# Editing a minibinder against a bacterial pyrophosphokinase

The chemical problem at this site was to cover exposed aromatic rings and prolines while also accommodating acidic and basic side chains. Burying nonpolar surface usually pays, but burying a charge without a partner is costly.

The target was 2-amino-4-hydroxy-6-hydroxymethyldihydropteridine pyrophosphokinase, a folate pathway enzyme, from Rhodobacterales. Every structure and binding effect described here was computed, not measured.

Target sequence: MKLAHHFLIAMGGNLPSSAGPPADTIRAALAELEKCGAEILSVSRFYQTPCFPPGAGPDYVNAAACIHFDRDAQALLSVLHQVEVQFGRERFERWGRRTLDLDLIAADGQVLPDAETYARWRDLPPEQQTLQAPDQLVLPHPRLQDRAFVLVPMADVAPDWVHPILGQTVSQMLSALPASEIRSVVAL

Starting 68-residue binder: EEPEYRIVREGDRLFLRAPDLQFEAREARDAKGRRAFLFKYEGRPYAFVLVDDKLIFRSPFRFNPERQ

Computed backbone of the complex, before any changes:
């Protein structure tokens, strides 16, 4: 399995934890990642973003980080899930209320498990996108290009990262989103 | 506190309804065969999935963590 120099992760939440409000929870999660062998190279500003569906819960705090990790992407994904469990409830009952989300976005320019499988998940018809999830690691995250709450913080830490399939930088993908969506991601 | 969404049928149309808002929905099944209620908001697909008599929200970005 191929090692990477840099991993990009997305972070978010809208509920407090034992570590405090969402921003403090994210900071505590980064400290836990360091204890698990991740080296935090850079962290974005923190952003307030709308909770969806409307009225389902408090606004989110979102951020991104660039990290170094001496094991492969699957090992890092396992660590991210372990940290999520540490800060979250054992089960998610409602989407509008999240203690901590940690999403693996990219491992350098790796396409996992392969380009065909990646494309199948990226190109899933709209009605299927919420009904299925991969049973294996798919990288880059197949939806990263679709959301300002991901791309805005990513632009703080990796504006020049090039999507290995789309051939666009973070900055280019961000500029393709509706301006109103970008404006809804407000720096704290 | 947050609004509770409920399934409401009005004639041939299906809705996910909360006190101050609603979304017209279409029923489907998720990968585990559970009932799902699909809708769009600002051009993006969303769903609620019925799990143990509770509606659980799904968006296209966040994969179910139990599947890794």
């Amino acid at each position: 399995m191929k090692l990477a120099h840099h991993f990009l992760i997305a972070m978010g939440g809208n509920l407090p934890s034992s570590a405090g409000p969402p921003a403090d929870t994210i900071r505590a999660a980064l400290a836990e990642l360091e204890k698990c062998g991740a080296e935090i190279l850079s962290v974005s500003r923190f952003y307030q973003t709308p909770c969806f569906p409307p009225g389902a819960g408090p606004d989110y705090v979102n951020a991104a980080a660039c990290i170094h990790f001496d094991r492969d992407a699957q090992a890092l994904l396992s660590v991210l899930h372990q940290v999520e469990v540490q800060f979250g409830r054992e089960r998610f009952e409602r989407w509008g209320r999240r203690t901590l989300d940690l999403d693996l976005i990219a491992a350098d320019g790796q396409v996992l498990p392969d380009a065909e499988t990646y494309a199948r998940w990226r190109d899933l018809p709209p009605e299927q996108q919420t009904l299925q999830a991969p049973d294996q690691l798919v990288l880059p995250h197949p939806r990263l290009q679709d959301r300002a709450f991901v791309l805005v913080p990513m632009a703080d830490v990796a504006p020049d990262w090039v999507h290995p399939i789309l051939g666009q930088t973070v900055s280019q993908m961000l500029s393709a989103l509706p301006a109103s969506e970008i404006r809804s991601v407000v720096a704290l | 506190e947050e609004p509770e969404y409920r399934i409401v049928r009005e004639g041939d149309r299906l809705f996910l309804r909360a006190p101050d808002l609603q979304f017209e929905a279409r029923e489907a099944r998720d990968a585990k065969g559970r009932r799902a209620f699909l809708f769009k908001y600002e051009g993006r697909p969303y769903a609620f999935v019925l799990v143990d008599d509770k509606l659980i929200f799904r968006s296209p970005f966040r994969f179910n963590p139990e599947r890794q």

Each mutant was built on the running best and compared with it. Edited residues always belong to the binder.

## Leu38 to Val

With Leu38 changed to Val, the predicted interaction was undisturbed. Both side chains packed against the target's Glu127 and Leu131, so this strand position apparently tolerated a shorter aliphatic group. The starting design remained the running best.

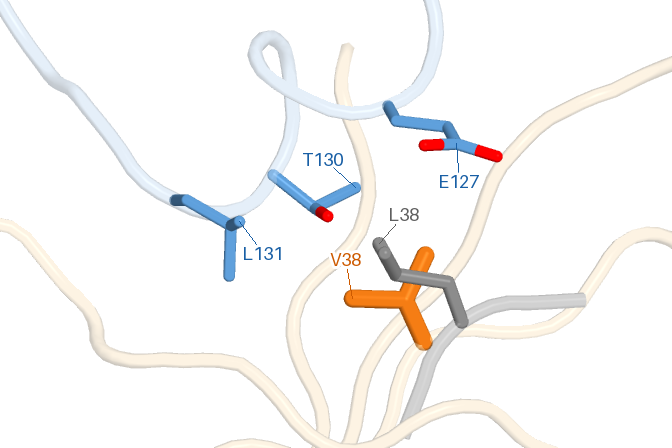
Leu38 to Val near target Glu127, Thr130 and Leu131, with the old side chain gray, the new one orange and target residues blue. These views use one predicted model apiece and draw its polar contacts as dashes; the discussion ignores those that don't recur across predictions.

## Arg26 to Tyr and Gln68 to Tyr

The mutant with Tyr replacing Arg26 and Gln68 looked neither better nor worse in the model. Tyr26 settled against target Glu127, which Arg had only grazed, while Tyr68 found no lasting partner. Binder Phe48 also left target Pro53. Neither edit was kept.

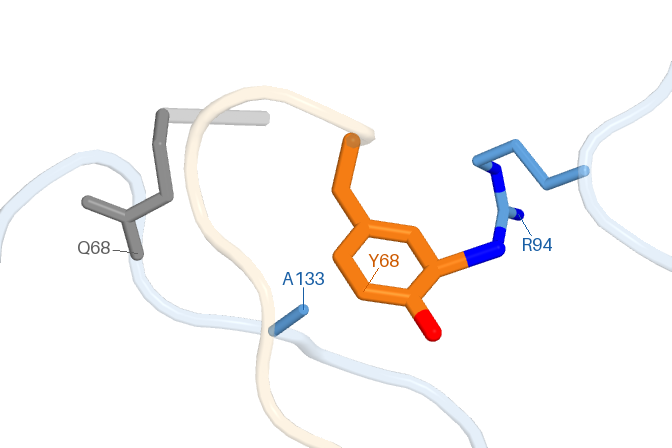
Gln68 to Tyr near target Arg94 and Ala133, with the old binder overlaid on the new pose.

## Ser59 to Asp

Bearing Asp in place of Ser59, the binder was predicted to bind more strongly. This loop serine had only brushed the target's Gln129 and Thr130, whereas Asp formed a salt bridge with target Arg147. That arginine also lay near binder Arg44, so a carboxylate plausibly eased a crowding of positive charge.

Binder Phe23, Arg58 and Phe61 also gained packing on target Phe52, Thr130 and Ile105, respectively. This mutant became the running best.

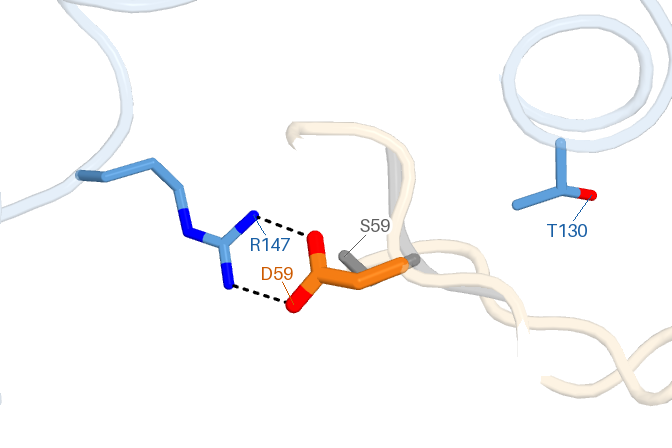
Ser59 to Asp with target Thr130 and Arg147.

## Arg29 to Ile and Phe57 to Trp

When Arg29 to Ile and Phe57 to Trp were introduced, predicted binding was weakened. Position 29 stayed marginal. Strand residue Phe57 had packed against the target's Phe52, Pro53 and Trp95, but Trp retained only Pro53. The pose shifted, and despite gains elsewhere, binder Phe23 and Phe39 lost target Phe52. The larger indole may have fitted this aromatic cluster poorly, though it was not tested alone. Both edits were dropped.

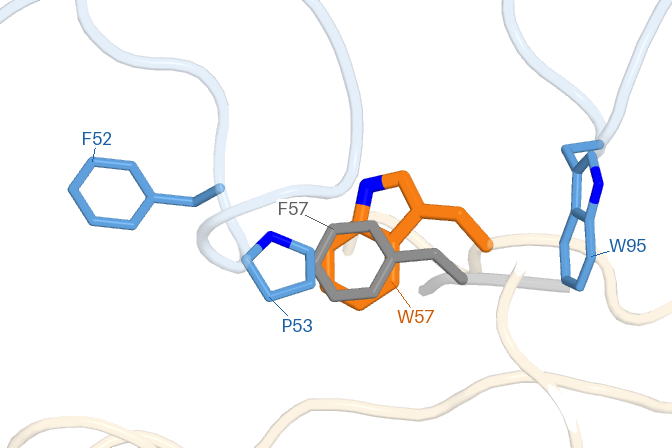
Phe57 to Trp with target Phe52, Pro53 and Trp95.

## Phe63 to Gln and Asn64 to Gln

Applied together, Phe63 to Gln and Asn64 to Gln favored binding in the model. In the binder's C-terminal loop, Phe63 had lain against the target's Ala133, Pro134, His141, Pro142 and Arg143. Gln63 instead packed on Thr130 and Ala133. Gln64, longer than the barely engaged Asn, packed on and hydrogen-bonded to target His141, and binder Pro65 reached target Gln136.

The loop seemed to profit from trading ring packing for a polar contact, although neither edit could be credited separately. Both joined the running best.

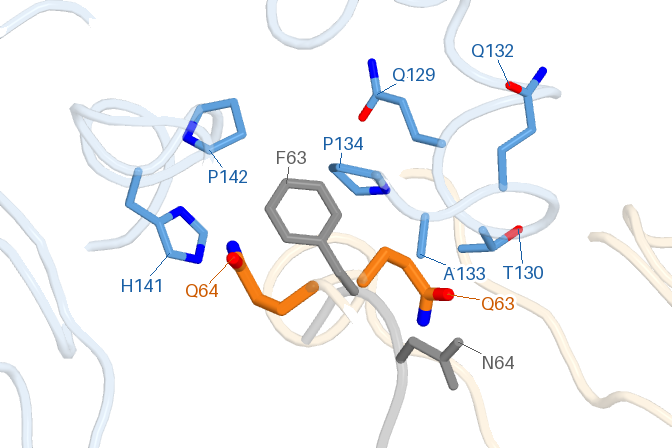
Phe63 to Gln and Asn64 to Gln amid target residues including Thr130, Ala133, Pro134 and His141.

## Arg58 to Tyr

The Arg58 to Tyr mutant lost much of its predicted affinity. From the end of a strand, Arg had packed on target Thr130 and hydrogen-bonded to its backbone. Tyr kept the packing and reached target Trp95, but that bond disappeared, as did the one from binder Gln64 to target His141. The rigid ring probably disturbed the adjoining loop, and Arg stayed.

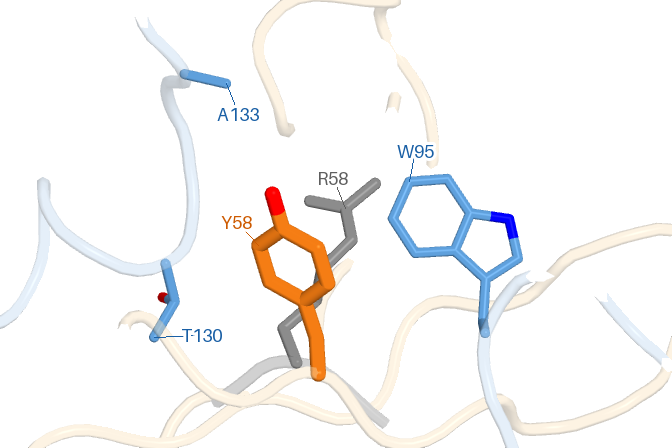
Arg58 to Tyr with target Trp95, Thr130 and Ala133.

## Ala47 to Arg

Changing Ala47 to Arg severely undermined the predicted interaction. The small strand residue had rested against target Thr130, and the mutant could not be placed reliably on the target. There was probably no room for a long, charged side chain. Ala was retained.

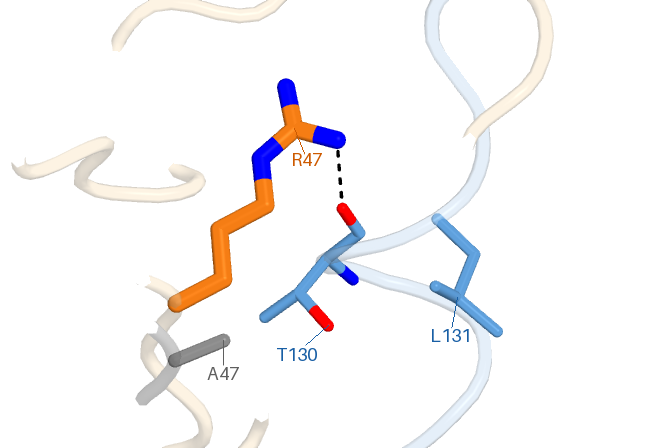
Ala47 to Arg with target Thr130 and Leu131.

## Asp30 to Gly and Phe39 to Thr

The mutant combining Asp30 to Gly with Phe39 to Thr looked like a far worse binder in the model. Gly largely gave up Asp's packing on target Leu131, and Thr lost Phe's contact with target Phe52. The backbone hydrogen bond from binder Ala31 to target Leu131 also vanished. Either strand edit could have been responsible, and both were discarded.

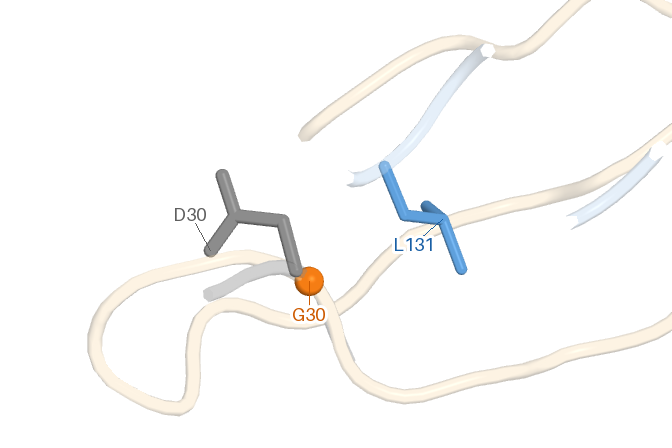
Asp30 to Gly with target Leu131.

## Arg29 to Lys

With Lys replacing Arg29, the binder was expected to bind with unchanged strength. Both residues merely skimmed target Leu131, as Ile had earlier, suggesting a peripheral position. Arg remained.

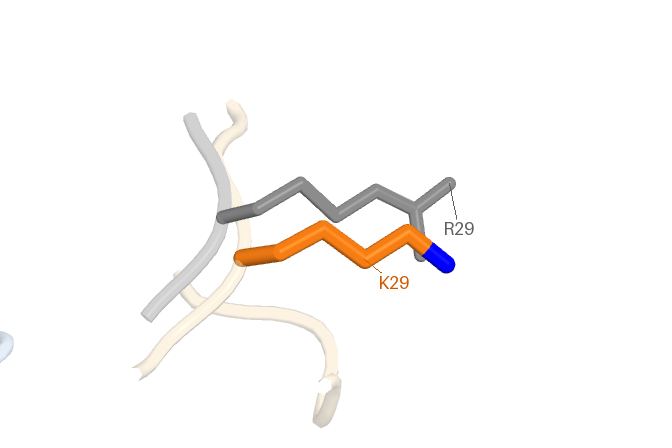
Arg29 to Lys, with no target residue near enough to draw.

## Pro3 to Leu and Arg58 to Gln

Introducing Pro3 to Leu and Arg58 to Gln left predicted binding essentially unchanged. Pro3 had packed on target Gly55 and Ala56. Leu kept Gly55 and added a backbone hydrogen bond to it, which proline, lacking an amide hydrogen, cannot donate. Gln58 nearly lost touch with target Thr130. A gain may have offset a loss, or flexible Gln may simply have been tolerated. Neither edit was adopted.

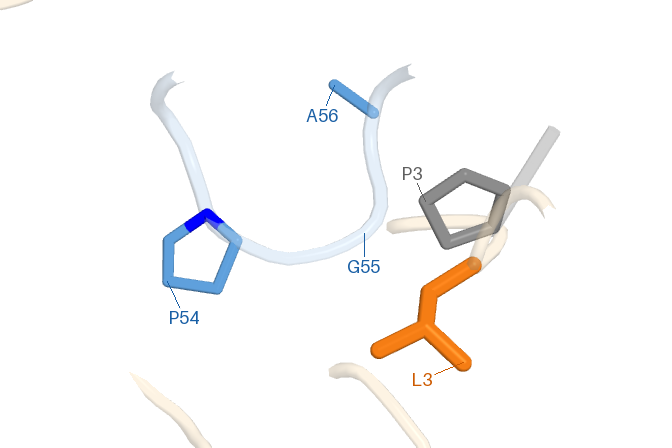
Pro3 to Leu with target Pro54, Gly55 and Ala56.

## Asp30 to Leu and Phe61 to Ser

Together, Asp30 to Leu and Phe61 to Ser strongly disfavored binding in the prediction, leaving no trustworthy pose. Loop residue Phe61 had nestled among the target's Asp103, Ile105, His141, Arg143, Arg147, Phe149 and Val150. Serine could hardly fill that space, making it the natural suspect, but the other failed pair had also altered Asp30, beside target Leu131. Both edits were rejected.

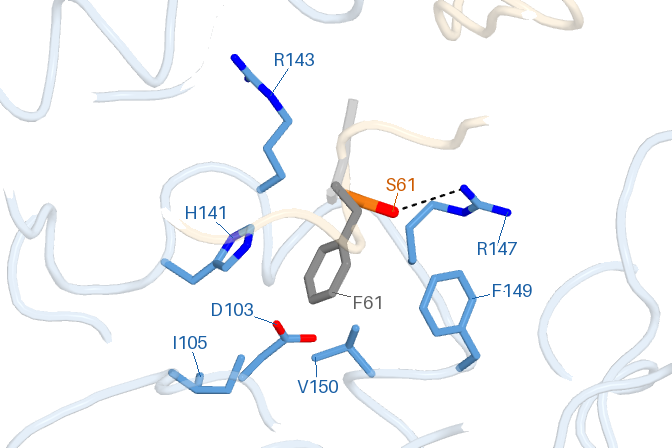
Phe61 to Ser amid target residues including Ile105, His141, Phe149 and Val150.

## Pro45 to Phe

The Pro45 to Phe mutant gained predicted affinity. Pro had packed on the target's helical residues Pro126 and Gln129, whereas Phe lay against Pro126 and Glu127. An aromatic face suits a proline ring, and Phe generally fits a strand better than Pro does. Either effect might have outweighed the packing lost by binder Ala47, Phe48 and Gln64. This became the running best.

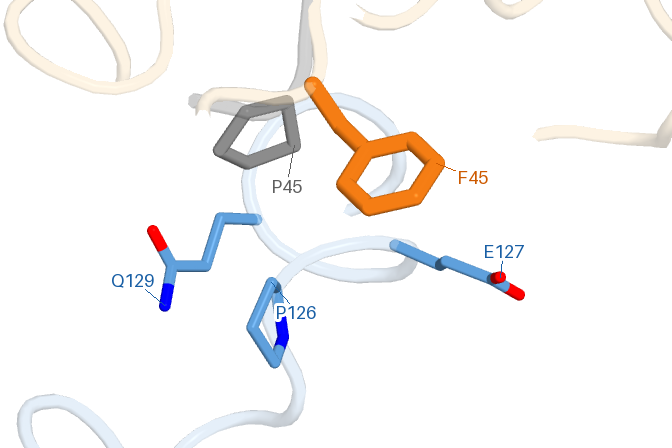
Pro45 to Phe with target Pro126, Glu127 and Gln129.

## Arg58 to Thr

Changing Arg58 to Thr undermined the predicted interaction. Thr replaced Arg's packing on target Thr130 with a hydrogen bond, and binder Gln63 gained one to that residue's backbone, so the contacts did not explain the decline. Taken with Tyr and Gln, the result hinted at a preference for long, flexible side chains. Arg stayed.

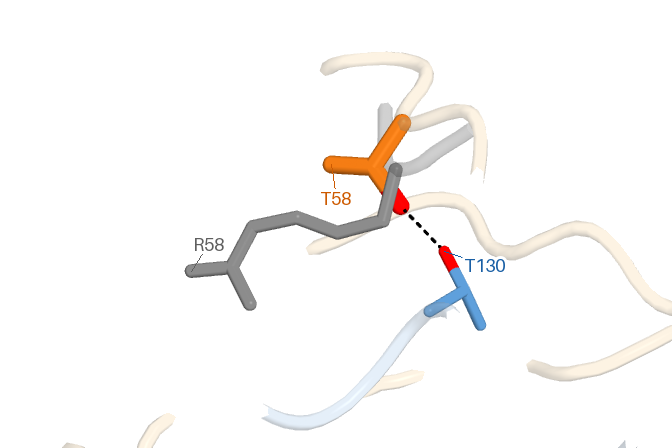
Arg58 to Thr with target Thr130.

## Glu66 to Gly

The Glu66 to Gly mutant looked about equal to the running best in the model. Glu had only grazed target Pro134, and Gly made no stable contact. Neighboring Arg67 swapped packing on target His81 for a hydrogen bond to the target's Leu102 backbone, suggesting an adaptable tail. The edit was not kept.

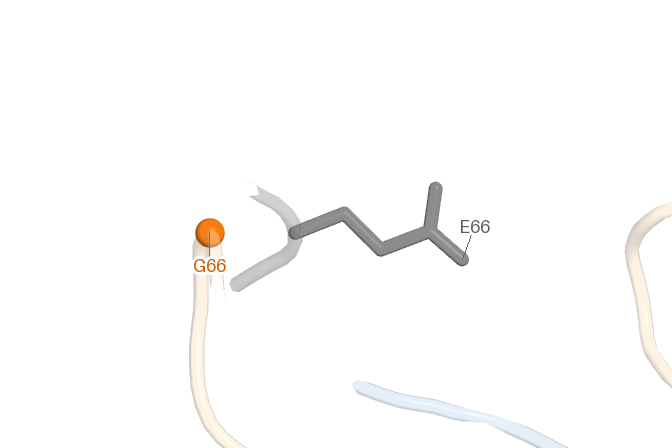
Glu66 to Gly, with no target residue within drawing range.

## Tyr41 to Phe

Carrying Phe in place of Tyr41, the binder was predicted to bind about as strongly. Both rings packed on target Phe52, so the hydroxyl appeared dispensable at this strand position. Tyr remained.

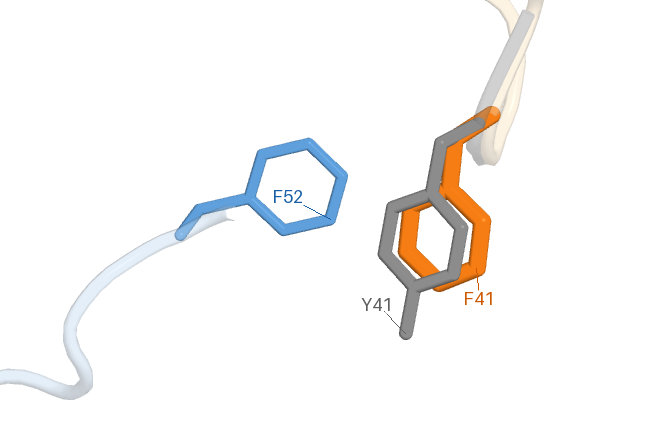
Tyr41 to Phe with target Phe52.

## Arg26 to Lys and Ile56 to Val

When Arg26 to Lys and Ile56 to Val were introduced, computed binding hardly moved. Lys lost Arg's glancing contact with target Glu127, and neither Ile nor Val engaged the target consistently. These conservative strand edits were not carried forward.

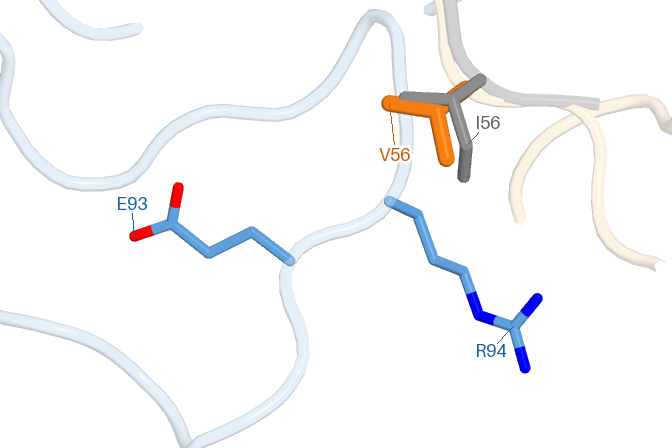
Ile56 to Val near target Glu93 and Arg94.

## Tyr5 to Phe and Gln63 to Phe

Applied to the running best, Tyr5 to Phe and Gln63 to Phe heavily disfavored predicted binding. Tyr5, in the N-terminal loop, had packed on target Pro53 and hydrogen-bonded to the backbone of Pro54. Phe5, lacking the hydroxyl, moved to target Trp95. Phe63 spread across the target's Trp121, Pro134, Val138, His141, Pro142 and Arg143, while binder Phe61 lost target Ile105.

The lost hydrogen bond, a displaced loop or both could have been responsible. Broader contact at position 63 did not rescue the mutant, and both edits were dropped.

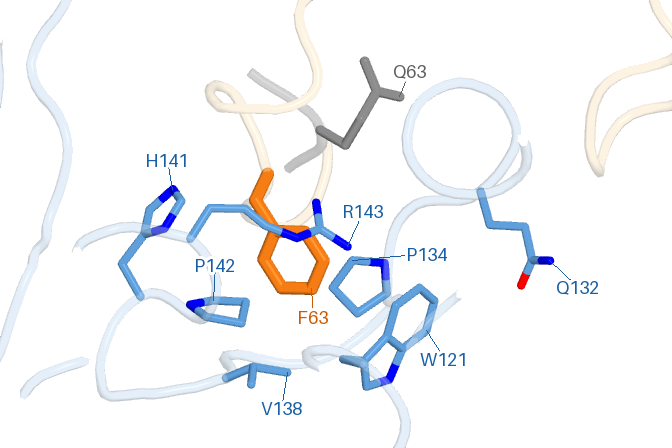
Gln63 to Phe amid target residues including Trp121, Pro134, His141 and Arg143.

## What this target wants from a binder

The overall best carried Pro45 to Phe, Ser59 to Asp, Phe63 to Gln and Asn64 to Gln. It was predicted to bind far better than the start, with a confidently modelled interface.

Final sequence: EEPEYRIVREGDRLFLRAPDLQFEAREARDAKGRRAFLFKYEGRFYAFVLVDDKLIFRDPFRQQPERQ

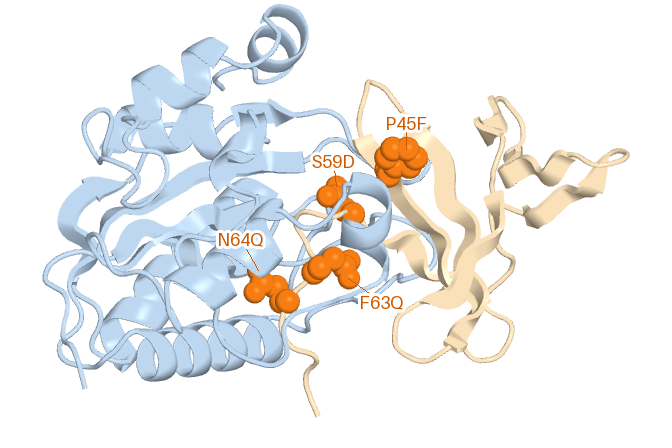
The final complex, with the target pale blue, the binder pale orange and side chains differing from the start as orange spheres.

The predictions favored an aromatic cluster around target Phe52, supplied by binder Phe23, Phe39, Tyr41, Tyr46 and Phe57, with Tyr5 bonding to the backbone of target Pro54. Binder Phe61 filled the pocket by target Ile105, Phe149 and Val150, while Asp30 and Ala31 held target Leu131. Several of these assignments rested only on contacts or paired edits.

Single edits gave the clearest guidance, favoring an acid at binder position 59 facing target Arg147, Phe at 45 against target Pro126, a small residue at 47 and a long, flexible one at 58. The glutamine pair at 63 and 64 suited the surface near target Thr130 and His141. Binder Arg44, Arg62 and Arg67 supplied salt bridges to target acids, though they were never varied.

The predictions argued against Arg at 47 and Tyr or Thr at 58. Less directly, they cautioned against shrinking Phe39 or Phe61, enlarging Phe57, replacing Asp30, removing the Tyr5 hydroxyl or restoring Phe63.